# Reading a minibinder interface on an SRPBCC protein

The target is an SRPBCC family protein from Bacillaceae, possibly a single domain of it.

Target sequence: MIEIKNSVIIHSNKDQVFNYLCDFENFPYWNYSVSKVEKLNKTNNNGYELYGIYRNSSGPRYEEGFIKNLKRGERIVFTINGGWFPYEVEYNLSGKENKIELTNLARLYPNLIKYVPLLLAKNQLKRAVGQNLNVLKETLEQA

Starting 91-residue minibinder: QSRRRRRRSRRSRRRRRRLELFKEDFSEFDFDLFERSAEKLERLLKNPKATPKEVKKVLKDFKESFGDDDDEAEEIIELALELFAEARRKR

Structure prediction before any mutation:
Amino acid sequence: MIEIKNSVIIHSNKDQVFNYLCDFENFPYWNYSVSKVEKLNKTNNNGYELYGIYRNSSGPRYEEGFIKNLKRGERIVFTINGGWFPYEVEYNLSGKENKIELTNLARLYPNLIKYVPLLLAKNQLKRAVGQNLNVLKETLEQA
Amino acid sequence: QSRRRRRRSRRSRRRRRRLELFKEDFSEFDFDLFERSAEKLERLLKNPKATPKEVKKVLKDFKESFGDDDDEAEEIIELALELFAEARRKR
Repeated sequence: MIEIKNSVIIHSNKDQVFNYLCDFENFPYWNYSVSKVEKLNKTNNNGYELYGIYRNSSGPRYEEGFIKNLKRGERIVFTINGGWFPYEVEYNLSGKENKIELTNLARLYPNLIKYVPLLLAKNQLKRAVGQNLNVLKETLEQA
Repeated sequence: QSRRRRRRSRRSRRRRRRLELFKEDFSEFDFDLFERSAEKLERLLKNPKATPKEVKKVLKDFKESFGDDDDEAEEIIELALELFAEARRKR
């Protein structure tokens, strides 16, 4: 398991930040590699609602994910089981009016062959995820 | 200028700024190169005739593309070479 953590401060309303973030159809607007996310209107064996994740320029062309944990206003855990390796992203919101800290914790579960490449690329991935969070911040602060 | 034209101009400039930001944010990580490079390593590790020197070259090329030039990255490469050698001794 490889962990990648990024944080950003968003000067906006906490409910607005959470509502934008948990609407995964917004992902293409702040995640460069993602072209579409859609609800699949079906559930997995554990009863979680499934989402389809599409890319058209770089990365896996199609993946399926689901919300593993949701605490409104505070936490979202989105789990993706597909593509090159399983991974999950945990979003945490904290703070007060107009100073909201958003933490992105990615957990990657590569096989042994991909483990070393991912360790070598870890810092570049961390920077790329951080840049995505900066786009999210700018989007929400300009709204 | 009409109200519609001014509004469209502001939206178009806002969209262009977001697109430029998106491009800059991802210009540092080439996912397709990562996948091709990882697949090259996988094929090499599955080849019973692959040598430690060949594995080291692929790992160093990978580090040049995606890694940092520091002691941690070199330690990761040396660990990977030790694991490769261990796997070969068990065959």

The site spans a largely nonpolar helical stretch from target Leu112 to Leu125, more polar helical positions such as Arg127 and Gln131, and loops bearing Tyr32, Ser58 and Trp84. Every structure and outcome here is computed, not measured in a laboratory.

Each mutant is compared with the current lead, initially the starting design. Substitutions are always in the binder, and the residues they contact belong to the target.

## Glu24Asp, Phe62Leu, Phe66Ile, Asp68Leu

Helix 3's Phe62 and Phe66 cover target Pro117, Leu120 and Ala121, loop residue Asp68 pairs with Asn123 and Arg127, and Glu24 lacks steady contact. What follows from these substitutions?

Prediction: A large loss. The mutant cannot be placed reliably, perhaps because aromatic packing and a salt bridge disappear together.

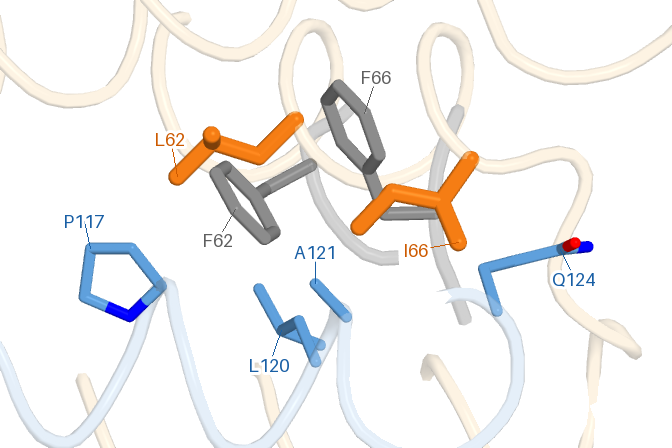
Phe62Leu and Phe66Ile near target Pro117, Leu120 and Ala121, with old side chains gray, new ones orange and target residues blue. Throughout, dashed lines are the polar contacts of just the one model drawn; a bond that most other predictions lack is treated as absent in the text.

## Asp25Leu, Asp32Ala, Asp68Glu

Asp25 grazes target Gln131, Asp32 hydrogen-bonds to Gly59's backbone, and Asp68 pairs with Arg127. How does replacing these aspartates fare?

Prediction: The mutant is computed to be unfavorable. The binder shifts, and Glu68 keeps the salt bridge, but Leu25 and Ala32 lack steady partners. A looser hold on the target's Ser58 loop may be responsible.

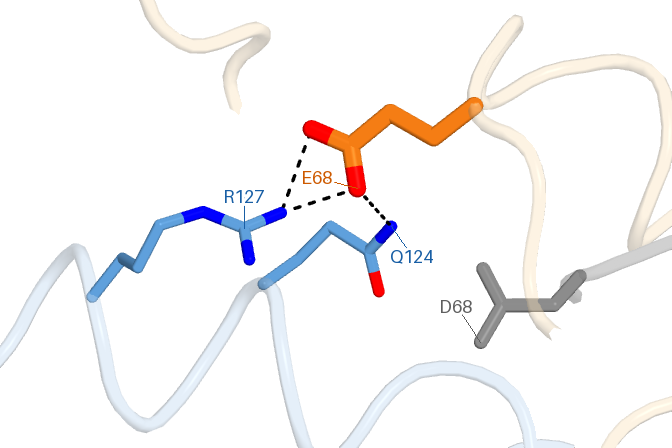
Asp68Glu beside target Gln124 and Arg127.

## Phe26Trp, Glu35Trp, Leu41Glu

Helix 1's Phe26 meets target Tyr32 and Asn132. On helix 2, Glu35 hydrogen-bonds to target Trp84 and Leu41 touches Pro117. What do bulk and charge do here?

Prediction: A loss, with a shifted pose. Trp26 retains only Tyr32, Trp35 trades its hydrogen bond for packing, and Glu41 puts a probably ill-suited charge against nonpolar Pro117.

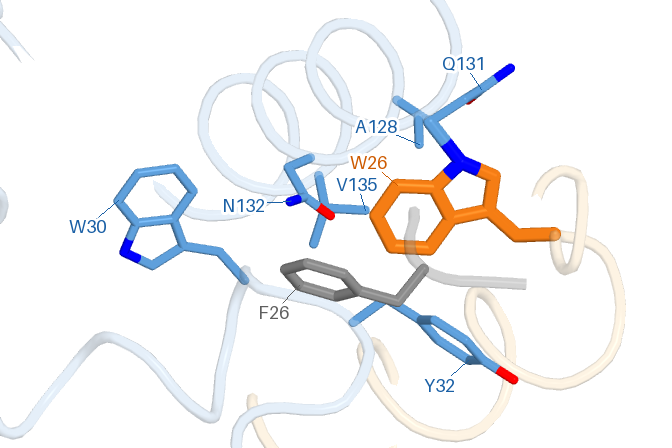
Phe26Trp near target Tyr32 and Asn132.

## Phe22Tyr, Phe26Tyr, Glu28Leu, Ile76Trp

Phe22 touches target Val135, Phe26 meets Tyr32 and Asn132, Glu28 hydrogen-bonds to Gln124 and Gln131, and helix 4's Ile76 covers Leu119 and Leu120. How does this combination compare?

Prediction: It is predicted to be deleterious. Tyr22 adds contacts and Trp76 keeps both leucines, but Tyr26 merely grazes Gln131 and Leu28 loses both hydrogen bonds, plausibly outweighing the additions.

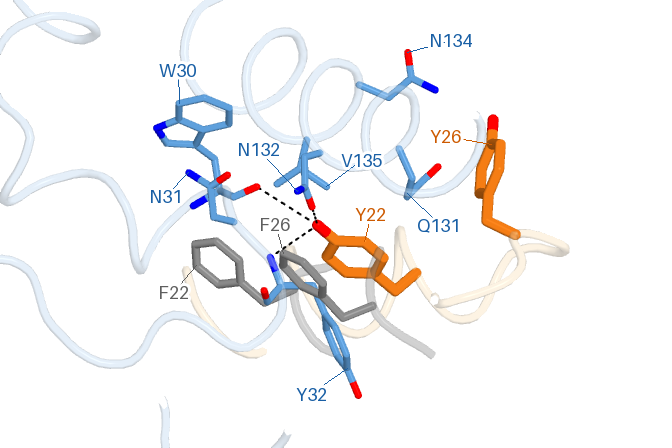
Phe22Tyr and Phe26Tyr near target Tyr32, Gln131 and Val135.

## Arg14Gln, Phe29Ile, Phe34Val, Asp68Ser

Phe29, in a loop, and Phe34 together cover target Pro117, Leu118, Ala121, Gln124 and Leu125. Asp68 pairs with Arg127, while Arg14 has no steady partner. What happens with smaller side chains?

Prediction: A loss. Ile29 and Val34 both give up Ala121, and Ser68 exchanges the salt bridge for a bond to Leu120's backbone. Reduced coverage is a likely contributor.

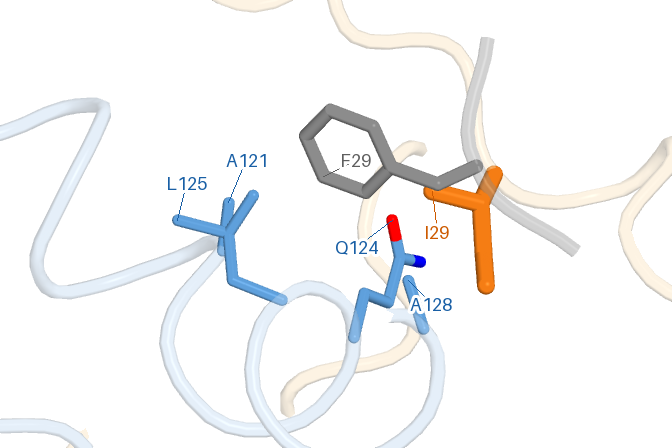
Phe29Ile near target Ala121, Gln124 and Leu125.

## Phe26Tyr, Ala38Met, Phe84Tyr

Phe26 meets target Tyr32 and Asn132, helix 2's Ala38 touches Lys114, and helix 4's Phe84 lacks steady contact. What do two hydroxyls and a longer side chain bring?

Prediction: A gain, and this mutant becomes the current lead. Tyr26 hydrogen-bonds to Asn132, while flexible Met38 reaches target Trp84, Lys114 and Pro117. Binder Tyr84 settles against Leu112, Ile113 and Val116 and bonds to Ile113's backbone. All three may contribute.

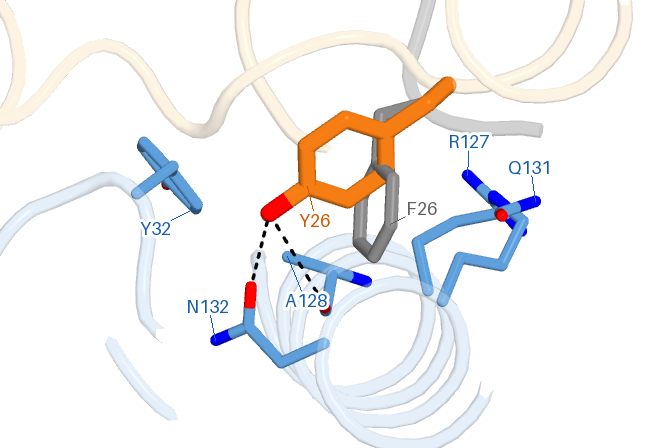
Phe26Tyr beside target Tyr32, Gln131 and Asn132.

## Phe22Lys, Tyr26Gly, Phe31Tyr, Tyr84Phe

Phe22 now touches target Asn134 and Glu138, Tyr26 bonds to Asn132, helix 2's Phe31 to Ser58, and Tyr84 to Ile113. What is the effect of these replacements?

Prediction: The mutant is predicted to be severely damaging. The pose moves, and although Lys22 reaches Asn132, Tyr31 loses the backbone bond to Ser58. Gly26 and Phe84 disengage, the latter suggesting that the hydroxyl secures that ring.

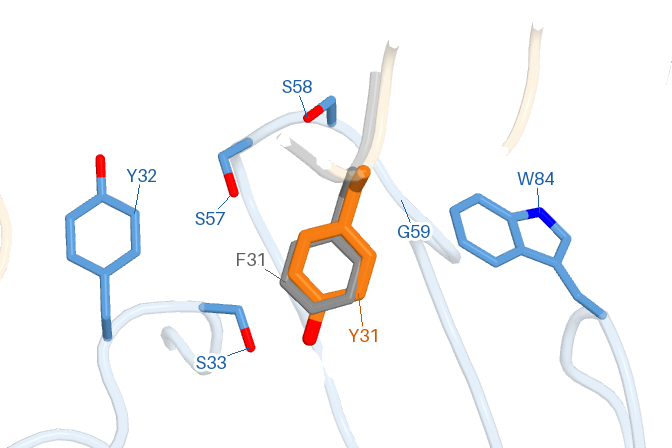
Phe31Tyr near target Ser58, Gly59 and Trp84.

## Arg15Gln, Arg18Gln, Asp68Ser, Tyr84Leu

Helix 1's Arg15 bonds to target Gln142 and Arg18 brushes Glu138, while Asp68 bonds to Asn123 and Tyr84 to Ile113. How does this mutant fare?

Prediction: It is computed to be unfavorable. Gln15 moves to Thr139, Gln18 takes over Gln142, and Ser68 bonds to Leu120's backbone. Leu84 holds nothing steadily, probably the main cost.

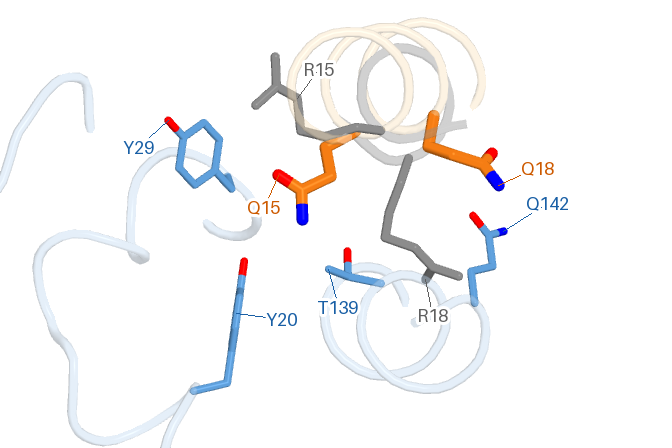
Arg15Gln and Arg18Gln near target Thr139 and Gln142.

## Arg3Tyr, Phe22Glu, Asp25Leu

Of these helix 1 residues, only Phe22 has steady partners, target Asn134 and Glu138. What does changing all three do?

Prediction: The mutant is predicted to be neutral and is not retained. Glu22 just grazes Val135 and the others stay unengaged, suggesting that Phe22's packing is dispensable.

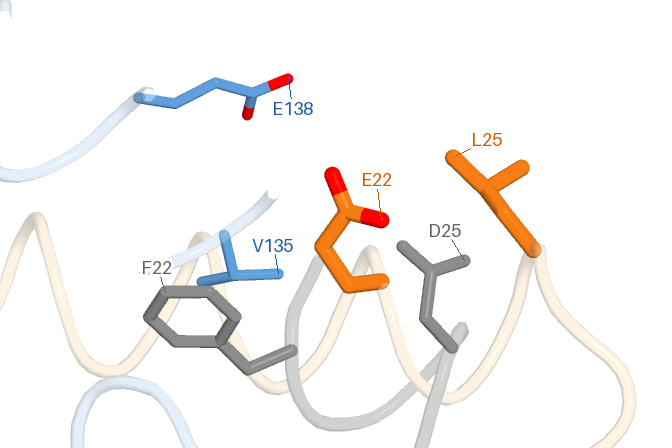
Phe22Glu and Asp25Leu near target Val135 and Glu138.

## Glu28Ile, Phe31Ile, Asp32Asn, Ala80Asp

Glu28 touches target Tyr32, Phe31 lies against Ser58 and Trp84, Asp32 skims the Ser58 loop, and helix 4's Ala80 meets Val116. What is the outcome?

Prediction: A large loss. The binder shifts and, despite new contacts from Ile28 and Asn32, Ile31 abandons both partners. Asp80 also sets a charge against nonpolar Val116. Either could be costly.

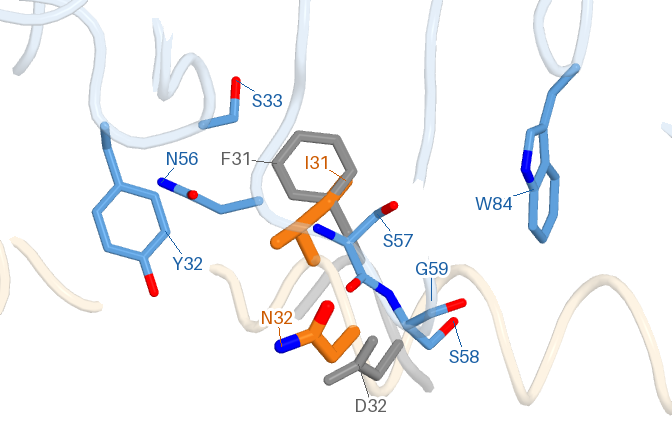
Phe31Ile and Asp32Asn near target Tyr32, Ser58 and Trp84.

## Phe22Ala, Tyr26Phe, Pro52Arg, Leu83Lys

Phe22 touches target Asn134 and Glu138, Tyr26 bonds to Asn132, helix 4's Leu83 meets Leu112, and helix 3's Pro52 has no steady partner. How does this set compare?

Prediction: It is predicted to be tolerated, leaving the current lead unchanged. Ala22 disengages, Lys83 only brushes Leu112, and Phe26 keeps Tyr32 alone, so the Asn132 bond seems optional.

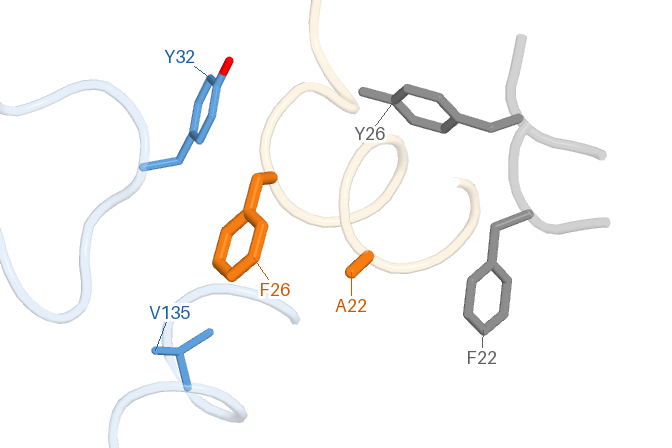
Tyr26Phe and Phe22Ala near target Tyr32 and Val135.

## Lys23Glu, Asp25Leu, Gly67Ala, Ala80Gly

Helix 1's Lys23 and Asp25 lack steady contacts, loop residue Gly67 grazes target Leu120, and Ala80 touches Val116. What results?

Prediction: The mutant is predicted to be beneficial and becomes the current lead. In a shifted pose, Leu25 nestles against target Tyr32, Ala128 and Gln131, and binder Glu28 gains a salt bridge to Arg127. The other substitutions make little or no contact. Leu25 found no partner in earlier mutants, so its packing probably depends on this pose.

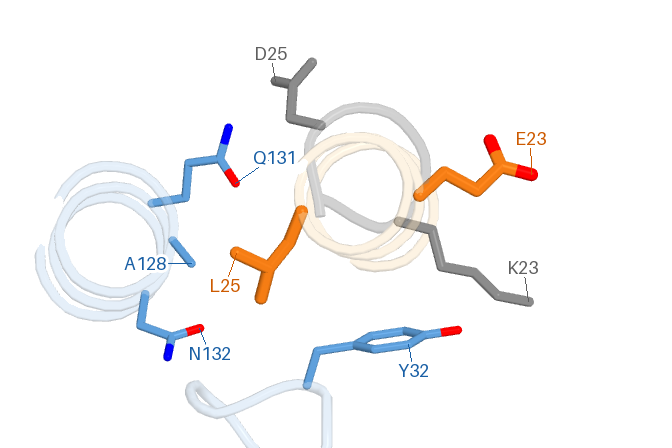
Asp25Leu and Lys23Glu, with target Tyr32, Ala128 and Gln131.

## Leu21Ala, Ala73Asp, Leu83Met, Tyr84Val

Helix 1's Leu21 touches target Val135. On helix 4, Ala73 grazes Leu120, Leu83 meets Leu112, and Tyr84 bonds to Ile113. What do these substitutions yield?

Prediction: A large loss. Met83 adds Tyr115, but Ala21 and Val84 disengage and Asp73 presses a charge against Leu120. Lost packing and mismatched polarity may compound each other.

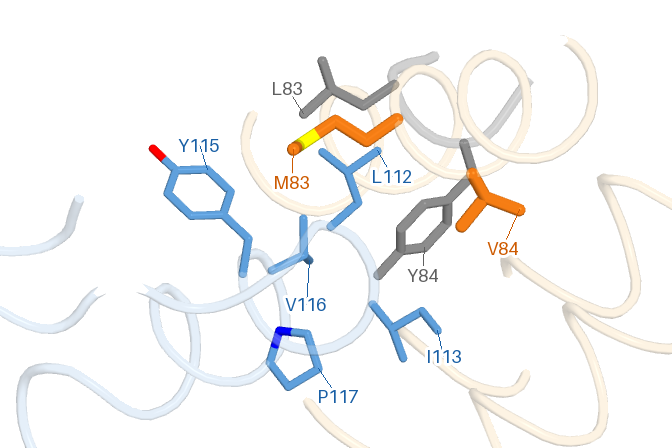
Tyr84Val and Leu83Met near target Leu112, Ile113 and Tyr115.

## Phe22Leu, Phe29Leu, Leu41Ile

Phe22 now meets target Tyr32 and Val135, Phe29 covers Gln124 and Leu125, and Leu41 spans Ile113 and Pro117. How do these nonpolar swaps fare?

Prediction: They are predicted to be neutral and are not kept. Leu22 moves to Gln131, Leu29 retains Gln124 and Ile41 retains Pro117, which apparently suffices.

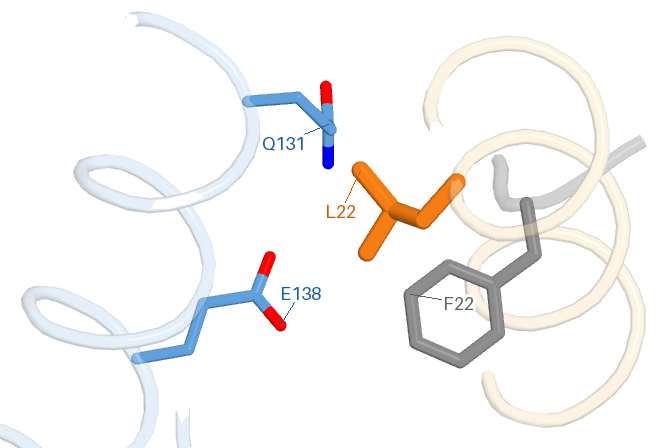
Phe22Leu near target Gln131 and Glu138.

## Leu21Arg, Leu25Thr, Glu28Tyr, Tyr84Arg

Leu21 touches target Val135, Leu25 lies against Tyr32, Ala128 and Gln131, Glu28 pairs with Arg127, and Tyr84 bonds to Ile113. What happens on replacing them?

Prediction: The mutant is predicted to be deleterious. Both arginines lack steady partners, Thr25 only skims Gln131, and Tyr28 packs without a salt bridge. These nonpolar patches probably suit polar side chains poorly.

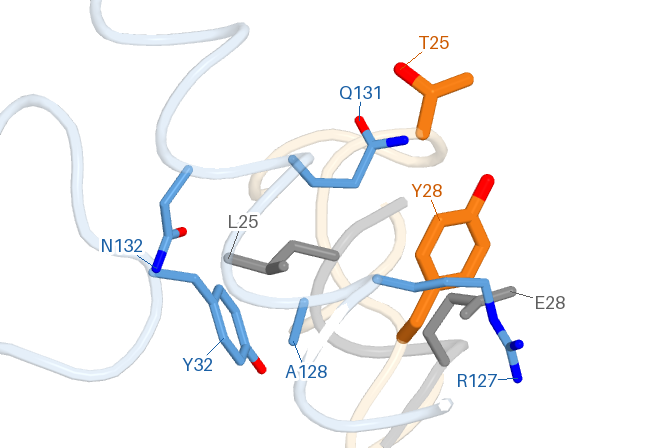
Glu28Tyr and Leu25Thr near target Tyr32, Arg127 and Gln131.

## Glu24Asp, Glu28Lys, Phe34Met

Glu24 grazes target Gln131, Glu28 pairs with Arg127, and Phe34 spans Trp84, Pro117, Leu118 and Ala121. What is the net effect?

Prediction: The mutant is predicted to be tolerated, and the current lead stands. Asp24 still grazes Gln131, Lys28 loses Arg127, and Met34 keeps only target Trp84. The contacts do not explain why this costs so little.

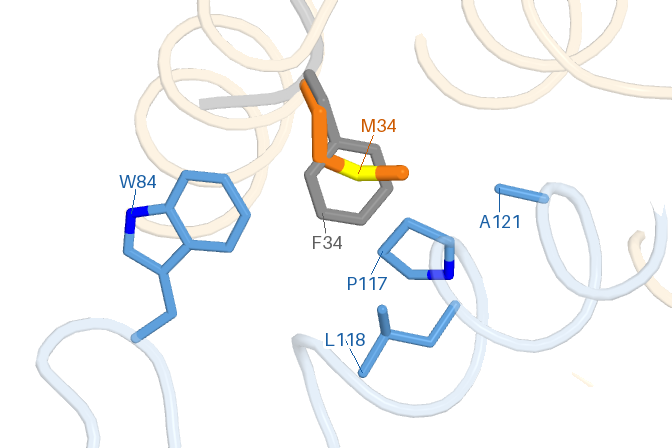
Phe34Met near target Trp84, Pro117, Leu118 and Ala121.

## What the target wants

The best design carries Phe26Tyr, Ala38Met and Phe84Tyr, plus Lys23Glu, Asp25Leu, Gly67Ala and Ala80Gly. It is a predicted gain over the start, with a confidently modelled interface.

Final sequence: QSRRRRRRSRRSRRRRRRLELFEELYSEFDFDLFERSMEKLERLLKNPKATPKEVKKVLKDFKESFADDDDEAEEIIELGLELYAEARRKR

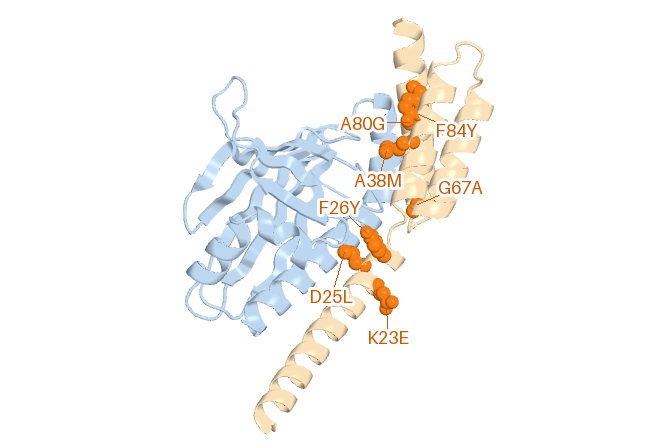
The final complex, with the target pale blue, the binder pale orange and substituted side chains as orange spheres.

The predictions favor broad nonpolar coverage of the target's Leu112 to Leu125 stretch, supplied by binder Phe29, Phe34, Met38, Leu41, Phe62, Phe66 and Ile76. They also favor binder Tyr84, whose ring packs while it hydrogen-bonds to Ile113's backbone, Phe31 against target Ser58 and Trp84, and Asp68 near Arg127. Every mutant replacing one of these three fares worse, although always alongside other substitutions.

Around target Tyr32, the modelled interface uses leucine at binder position 25 and an aromatic ring at 26. Position 22 is permissive, and Glu28's salt bridge appears optional. The predictions argue against placing charges on target Val116, Pro117 or Leu120, and against shrinking several aromatic contacts at once.